# Reading a Lysine-Rich Surface: A Nanobody Design Walk-Through

Lysine poses an awkward problem for a binder. Its long, flexible side chain ends in a positive charge that is content in water, so a surface crowded with lysines offers few greasy footholds. Such a surface can still be engaged: acids can pair with the charges, aromatic rings can lie against the lysines' carbon chains, and polar side chains can reach the backbone between them. The site studied here calls for all three, and it also has a small hydrophobic patch to fill.

The target is an RNA-binding protein from Bacillaceae, and the sequence shown may be only one domain of it. The binder is a nanobody of 118 residues. Both chains are numbered sequentially from their first residue, so the numbers do not follow an antibody scheme.

Target sequence: MNNRKKIPLRKCIGTGEMKPKKEMIRIVRSKEGEVSIDPTGKKSGRGAYLSLSEEAINAAKKKNSLSNHLDADVPASIYDELLELAAKEKK

Starting nanobody: QVQLVETGGGLVQPGGSLKLSCAASGSISSFDLLGWYRQAPGKQRELVATMRGNLPFISEDSVKGRFTISRDNAKNTVYLQMNSLKPEDTAVYYCNAESWDYGDEEYWGQGTQVTVSS

The two are predicted to dock like this:
């Protein structure tokens, strides 16, 4: 299948590339300020999309782009979890 | 187009276990999300667990370590193993599937009742 119609694209907060939503994961800050991984994309709050790859995750961490966009501290555990998910998806 | 049917609910004592099944009328391998929501009386429906592709996610800290989600593509079925059940787990449990290819299609089962009570 070479026809890529109607697939929603989102900008990756790590690399800036436009990619399909299914290739990315949403990170959200709740109104209470809690940062969490949002696998459904339906959690309330301010969100950003990040490609689930080591490159994109490390770029976001180095640029602090996720914390800047969410206006919140992003715990190191969130980046660790994202890297673990990226490794599992690769398999 | 796809129908989802939940089974495995019932009455169980606190500390007990139940395994819910959601059988799909078609292939589940193409869904981007496949998982479970629950709705307790007087409360809003909430996400319990979902498979994002082959990656499992447990939504609530209160069920972490007690609930496990899995899938069997050959049987077109997703499972929710619920251990150490508590009265607050009492709810109707709904199977949900989403495909993000053609404008985000969503499917729901009819639900199965889980009651945890002595």
């Amino acid at each position: 299948m070479n026809n890529r119609k109607k697939i929603p694209l989102r900008k990756c907060i790590g690399t800036g590339e436009m990619k399909p939503k299914k290739e990315m994961i949403r990170i959200v800050r709740s109104k209470e300020g809690e940062v969490s991984i949002d696998p459904t994309g339906k959690k309330s709050g301010r969100g950003a999309y990040l490609s689930l790859s080591e490159e994109a995750i490390n770029a976001a961490k180095k640029k602090n782009s996720l914390s800047n966009h969410l206006d919140a501290d992003v715990p190191a555990s969130i980046y660790d979890e994202l890297l673990e998910l990226a490794a599992k998806e690769k398999k | 187009q796809v129908q989802l049917v939940e089974t495995g609910g019932g009455l169980v004592q606190p500390g007990g276990s139940l395994k819910l099944s959601c059988a799909a009328s078609g292939s589940i391998s193409s869904f981007d999300l496949l998982g479970w929501y629950r709705q307790a009386p007087g409360k809003q429906r909430e996400l319990v667990a979902t498979m994002r592709g082959n990656l499992p996610f447990i939504s609530e800290d209160s069920v972490k370590g007690r609930f496990t989600i899995s899938r069997d593509n050959a049987k077109n079925t997703v499972y929710l193993q619920m251990n150490s059940l508590k009265p607050e787990d009492t709810a109707v449990y709904y199977c949900n599937a989403e495909s993000w290819d053609y404008g985000d299609e969503e499917y729901w089962g009819q639900g199965t009742q889980v009651t945890v009570s002595s």

Everything below is computed: a structure prediction model supplied both the poses and the verdicts, and no design was tested in the laboratory.

In the starting model, binder acids faced target lysines: D32 and D101 met K22, D104 met K21, and E98 and E106 met K42. W100 lay against K21 and K22, and the side chain of R52 hydrogen-bonded to the target backbone at K21, K22 and M24. F57 filled the patch formed by I25, P39 and L85, while L55 sat beside K88 and E89. This was the first "current lead".

## 1. F57V, E98Q and W100Y

The first design combined three mutations, F57V in CDR2 with E98Q and W100Y in CDR3. Its predicted affinity decreased sharply, and the current lead was kept. In the lead, F57 covered target residues I25, P39 and L85, E98 formed a salt bridge with K42, and W100 stacked against K21 and K22. The model could not place the variant reliably, so its new contacts are unknown. The mutations removed a ring, a negative charge and some aromatic surface, and any of these losses could have mattered. Because they came together, none can be blamed alone.

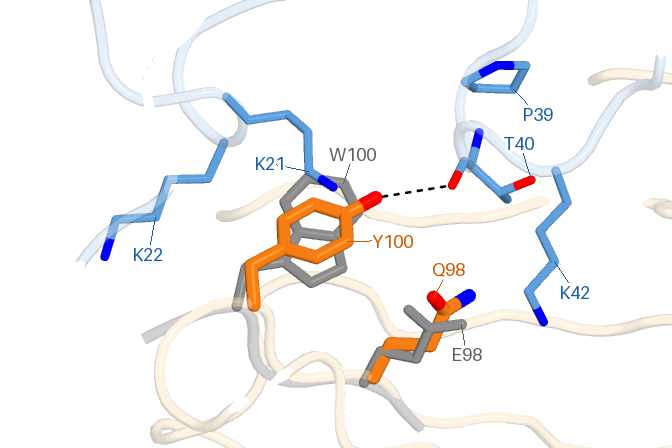
Close-up of W100Y and E98Q, with the old side chains in gray, the new ones in orange and target residues K21, K22, P39, T40 and K42 in blue. These views use one predicted model apiece and draw its polar contacts as dashes; the discussion ignores those that don't recur across predictions.

## 2. F57M

This design carried one mutation, F57M in CDR2. It scored below the current lead, which stayed in place. F57 had been resting on the target's I25, P39 and L85. Methionine is also hydrophobic, but the model gave no dependable placement for the variant. A likely reason is that a flexible, unbranched chain fills this patch less well than a flat, rigid ring.

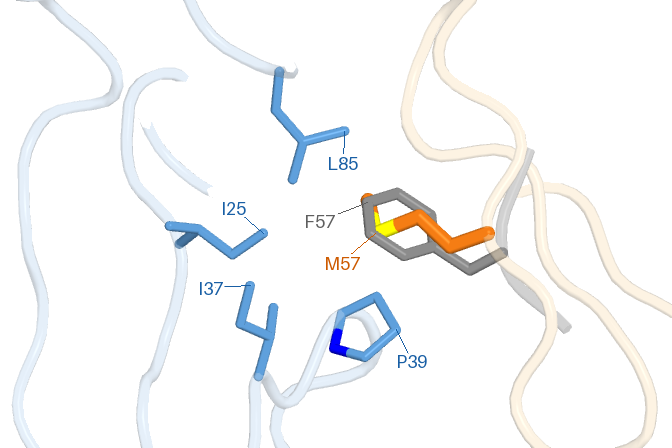
Close-up of F57M, with target residues I25, I37, P39 and L85.

## 3. N54R

Next came N54R, also in CDR2. The design was expected to be a stronger binder than the current lead and replaced it. N54 had made no lasting contact with the target, whereas the side chain of R54 hydrogen-bonded to the target backbone at E89 and K91. Arginine's longer reach plausibly helped, although Y102 lost its contact with the target's K5 in the same model.

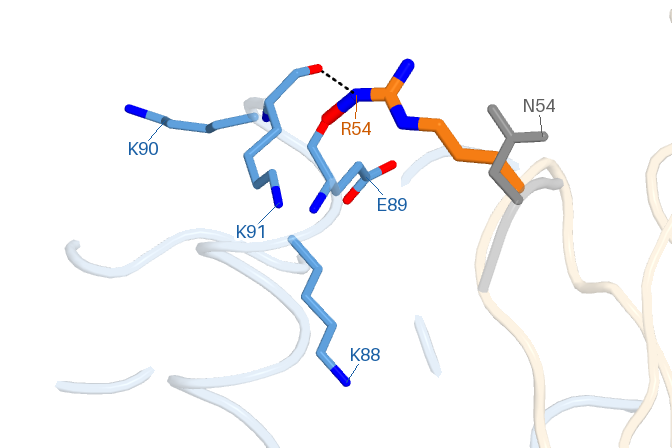
Close-up of N54R, with target residues K88, E89, K90 and K91.

## 4. R54L

The same position was then changed again, by R54L. Predicted affinity was essentially unchanged, and the current lead kept R54. Leucine gave up the hydrogen bonds to the backbone of E89 and K91 and touched nothing steadily, while the binder's Y102 regained its contact with K5. The even result suggests that those hydrogen bonds were not essential.

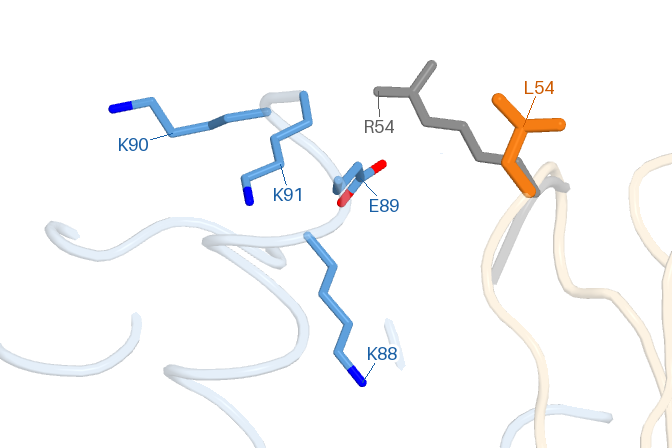
Close-up of R54L, with target residues K88, E89, K90 and K91.

## 5. D32T

This design replaced an acid in CDR1 with a small neutral residue, D32T. It scored above the current lead and took its place. D32 had packed against the target's K22 and formed a salt bridge with it; T32 only grazed that lysine. Losing a charge pair might be expected to hurt, but D101 also paired with K22, so the second acid may have been dispensable. Elsewhere, W100 gained a contact with T40 and T50 lost one with P39. The contacts do not fully account for the gain.

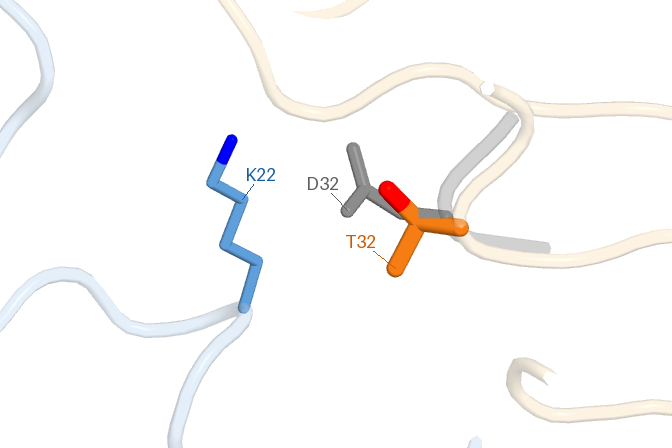
Close-up of D32T, with target residue K22.

## 6. R52A

In CDR2, R52A cut a long, charged side chain back to a methyl group. Predicted affinity fell by a large margin, and the current lead stood. The side chain of R52 had been hydrogen-bonding to the target backbone at K21, K22, M24 and P39. Alanine's side chain cannot form hydrogen bonds at all, which probably explains much of the loss. The variant itself had no trustworthy pose to inspect.

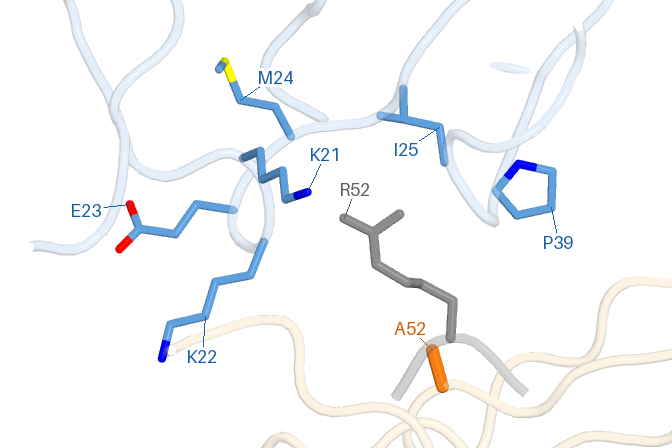
Close-up of R52A, the variant laid onto the earlier design's pose, with target residues K21, K22, E23, M24, I25 and P39.

## 7. E98Y, W100M and D104K

Three CDR3 mutations arrived together: E98Y, W100M and D104K. The design was expected to be a far weaker binder, so the current lead did not change. There, E98 paired with the target's K42, D104 paired with K21, and W100 covered K21, K22 and T40. The variant removed two negative charges from a lysine-rich surface and added a positive one, which should be unfavorable. W100 was lost as well, however, and with no reliable pose the three effects cannot be separated.

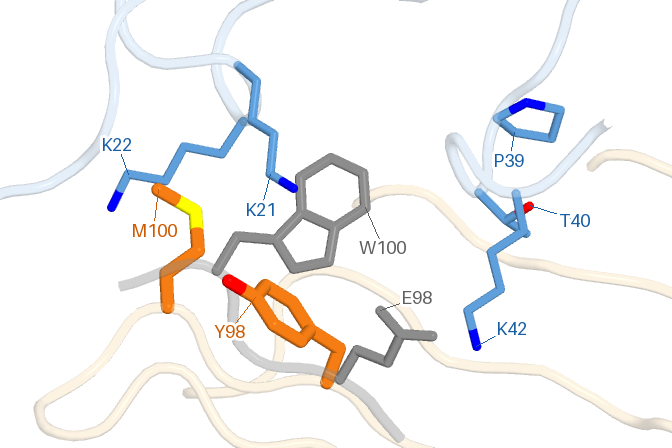
Close-up of E98Y and W100M, the variant laid onto the earlier design's pose, with target residues K21, K22, P39, T40 and K42.

## 8. L55K

A single CDR2 mutation, L55K, put a charge where there had been a greasy side chain. It scored far below the current lead, which was retained. L55 had nestled against the target's L85, K88 and E89. Lysine could in principle have paired with E89, but it also brought a positive charge close to K88 and gave up hydrophobic character beside L85. That trade is a plausible cause, though the model produced no firm pose to confirm it.

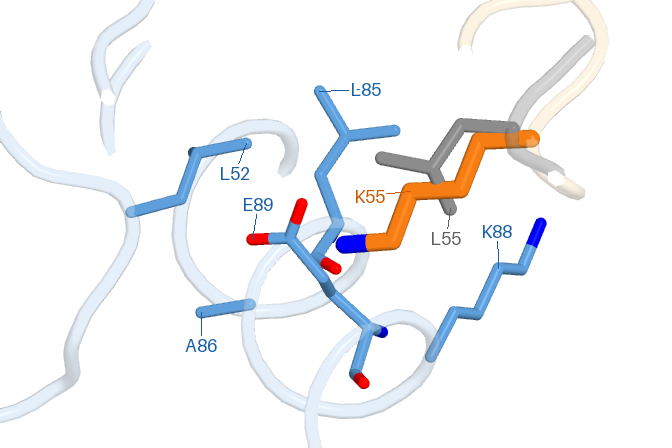
Close-up of L55K, the variant laid onto the earlier design's pose, with target residues L52, L85, A86, K88 and E89.

## 9. R52K, P56A and E105A

This design joined R52K and P56A in CDR2 with E105A in CDR3. Its predicted affinity increased, and it became the current lead. K52 kept side-chain hydrogen bonds to the target backbone at K22 and M24 and also packed against K22, while the bonds R52 had made at K21 and P39 were gone. Neither P56 nor E105 had touched the target steadily, and nor did the alanines that replaced them. T50 now met P39, and D101 packed against K22. Lysine evidently preserved part of R52's role, but the gain belongs to the trio and cannot be assigned to any one member.

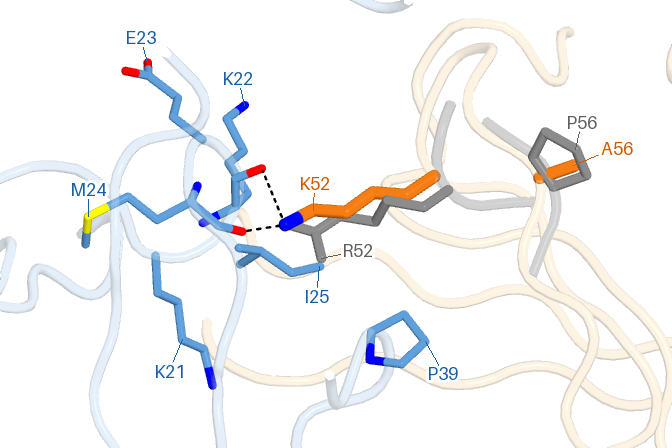
Close-up of R52K and P56A, with target residues K21, K22, E23, M24, I25 and P39.

## 10. T32D, K52Y and Y102D

Here T32D restored the original CDR1 acid, alongside K52Y in CDR2 and Y102D in CDR3. Predicted affinity dropped steeply, leaving the current lead in place. D32 recovered its salt bridge with the target's K22. Y52 kept the hydrogen bonds to the backbone of K22 and M24 but exchanged packing on K22 for packing on P39, and D102 still touched K5. F57 gained I37, while L55 lost E89, W100 lost T40 and D101 lost its packing on K22. Those scattered losses fit a weaker interface, but no single mutation can be held responsible.

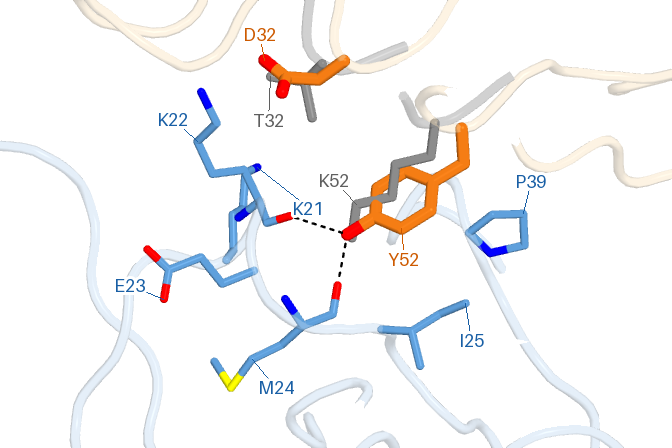
Close-up of K52Y and T32D, with target residues K21, K22, E23, M24, I25 and P39.

## 11. D101R

One CDR3 mutation, D101R, reversed a charge. The design was expected to be a much weaker binder, and the current lead remained. D101 had both packed against the target's K22 and formed a salt bridge with it; R101 merely brushed R4. Repulsion between like charges is the simplest explanation. Nearby packing suffered too: K52 lost K22, and W100 lost K21 and T40.

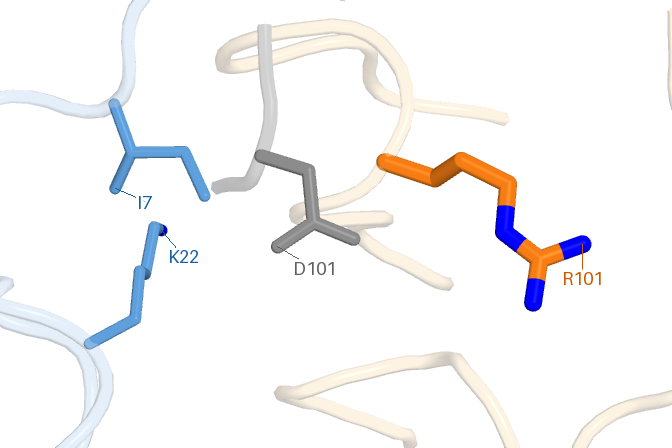
Close-up of D101R, with target residues I7 and K22.

## 12. W100Y

W100Y, part of the first design, was now tried alone. It scored far below the current lead, which was kept. W100 had spread across the target's K21, K22 and T40, while Y100 held only K22. Tyrosine is aromatic but smaller, so the loss of surface probably mattered. K52 and D101 also stopped packing against K22.

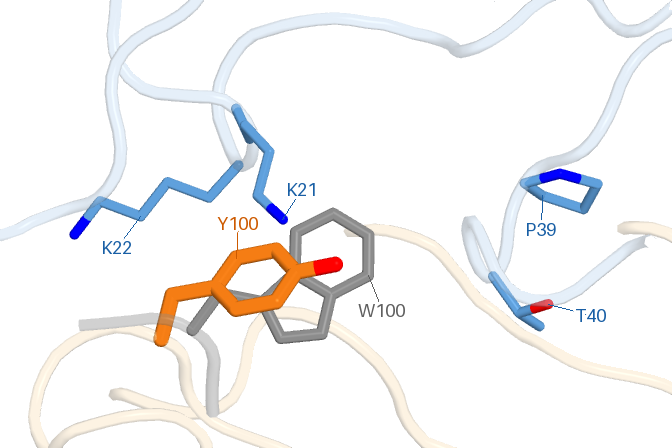
Close-up of W100Y, with target residues K21, K22, P39 and T40.

## 13. T32D, K52R and R54G

This design paired two reversions, T32D and K52R, with a new mutation, R54G. Predicted affinity decreased, though less drastically than with W100Y, and the current lead held. D32 again formed a salt bridge with the target's K22. The side chain of R52 hydrogen-bonded to the backbone of K21 and M24 and packed on P39, whereas K52 had used K22 and M24. R54 had only skimmed K88, and G54 made no steady contact. G103 gained a backbone-to-backbone hydrogen bond with K6, but W100 lost T40 and D101 lost its packing on K22. The contacts do not show which mutation did the damage.

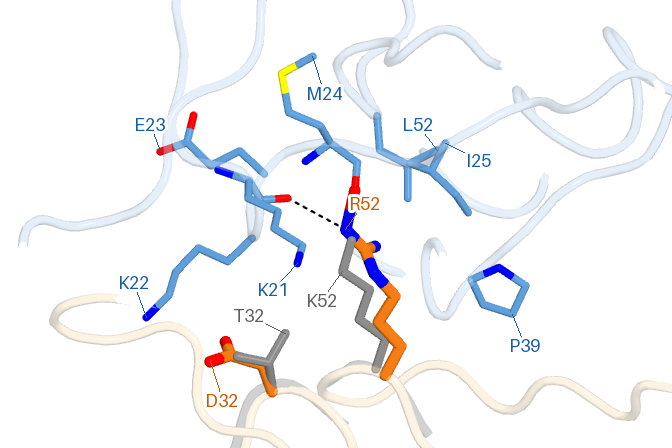
Close-up of K52R and T32D, with target residues K21, K22, E23, M24, I25, P39 and L52.

## 14. L33P

In CDR1, L33P swapped one hydrophobic residue for another. The predicted affinity was far lower, and the current lead survived. P33 still packed against the target's T40, so the direct contact does not explain the result. Proline restricts the backbone, which may have disturbed the surrounding loops: K52 moved from K22 to I25 and P39, F57 lost I25, and W100 lost T40, even as T50 gained T40.

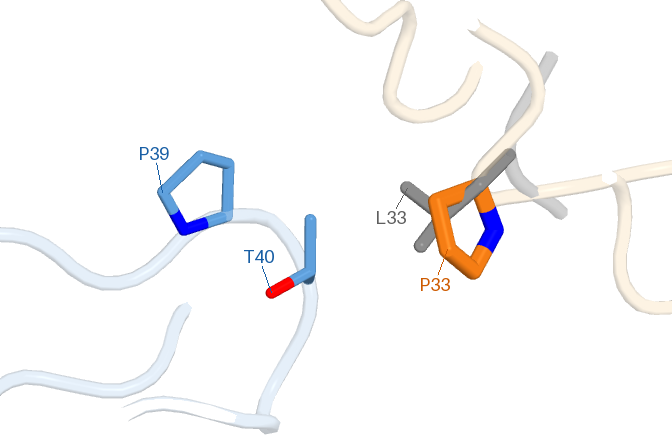
Close-up of L33P, with target residues P39 and T40.

## 15. R54Y, W100N and Y102D

The next design brought together R54Y in CDR2 with W100N and Y102D in CDR3. It was expected to bind far more weakly than the current lead, which stayed. N100 made only slight contact with the target's I7 and K22, in place of W100's broad packing on K21, K22 and T40. D102 lost K5, Y54 touched nothing steadily, and both K52 and D101 let go of K22. The loss of two aromatic side chains from CDR3 is a reasonable suspect, but the mutations were not separated.

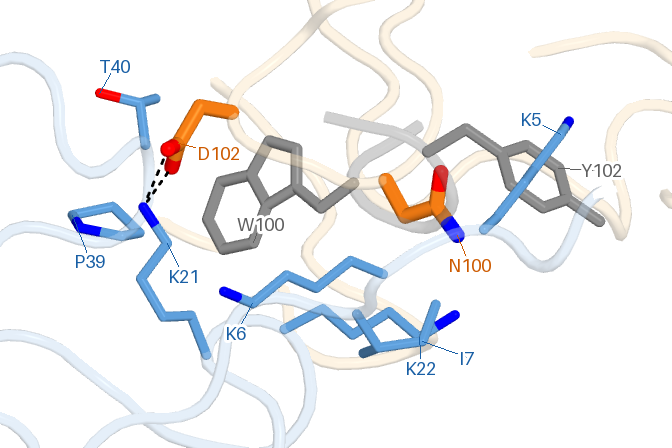
Close-up of W100N and Y102D, with target residues K5, K6, I7, K21, K22, P39 and T40.

## 16. Y102W

Y102W exchanged one CDR3 aromatic for another. Predicted affinity barely moved, and the current lead was not replaced. Y102 had packed on the target's K5, and W102 packed on both K5 and K6. Either ring appears able to cover this lysine-rich stretch, and the extra contact brought no clear benefit.

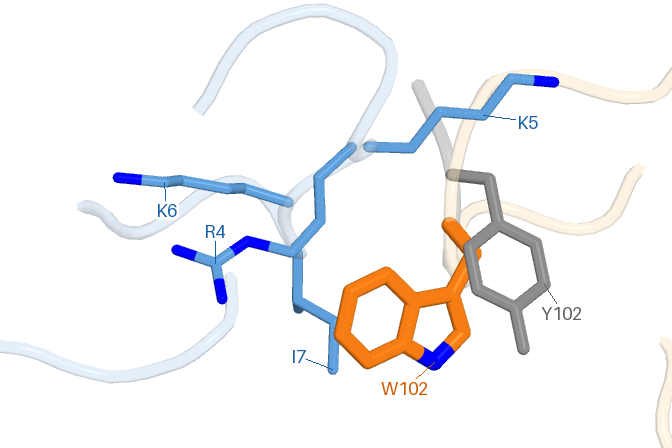
Close-up of Y102W, with target residues R4, K5, K6 and I7.

## The final design

The best design overall was the one formed by R52K, P56A and E105A on top of N54R and D32T. It was predicted to be a far stronger binder than the starting nanobody, with a confidently modelled interface.

Final nanobody: QVQLVETGGGLVQPGGSLKLSCAASGSISSFTLLGWYRQAPGKQRELVATMKGRLAFISEDSVKGRFTISRDNAKNTVYLQMNSLKPEDTAVYYCNAESWDYGDAEYWGQGTQVTVSS

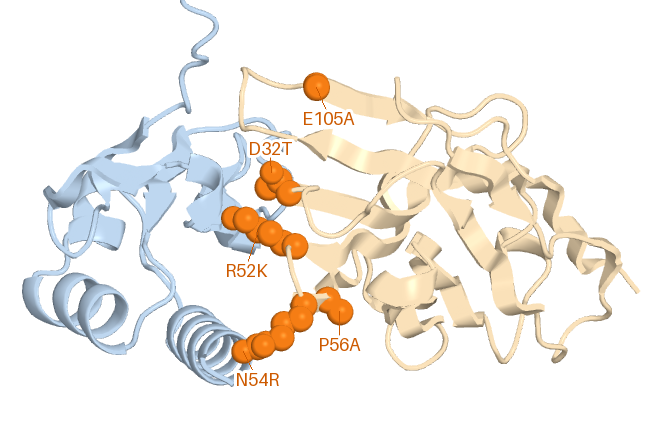
The whole final complex, with the target in pale blue, the binder in pale orange and the side chains that differ from the start as orange spheres.

## What this target wants from a binder

The predictions favor a broad aromatic at binder position 100, lying over the target's K21, K22 and T40. Tryptophan was clearly preferred to tyrosine, and the designs with methionine or asparagine there also fell, though alongside other mutations. Position 57 favors phenylalanine against I25, P39 and L85; methionine alone was worse. Position 55 favors a hydrophobic side chain such as leucine over lysine, and position 33 favors leucine over proline.

Position 52 needs a long side chain that can hydrogen-bond to the target backbone around K22 and M24. Arginine and lysine both served, alanine failed badly, and tyrosine appeared only in a poor combination. Position 102 accepts tyrosine or tryptophan near K5, while aspartate appeared only in combinations that scored far lower.

Negative charge helps where it meets a lysine, most clearly at D101, which faces K22; arginine there was strongly disfavored. E98 and D104 probably play similar roles opposite K42 and K21, but they were changed only in combinations, and E106 was never tested. More acid is not automatically better, since threonine outscored aspartate at position 32. Position 54 is more forgiving: arginine improved on asparagine, and leucine matched arginine. The benefit of alanine at positions 56 and 105 remains unproven, because both arrived with R52K.

Overall, the predictions favor keeping the large aromatic and hydrophobic anchors, placing acids opposite lysines, and preserving the side-chain hydrogen bonds to the target backbone. They advise against adding positive charge at positions 55 and 101, trimming W100, or putting proline at position 33.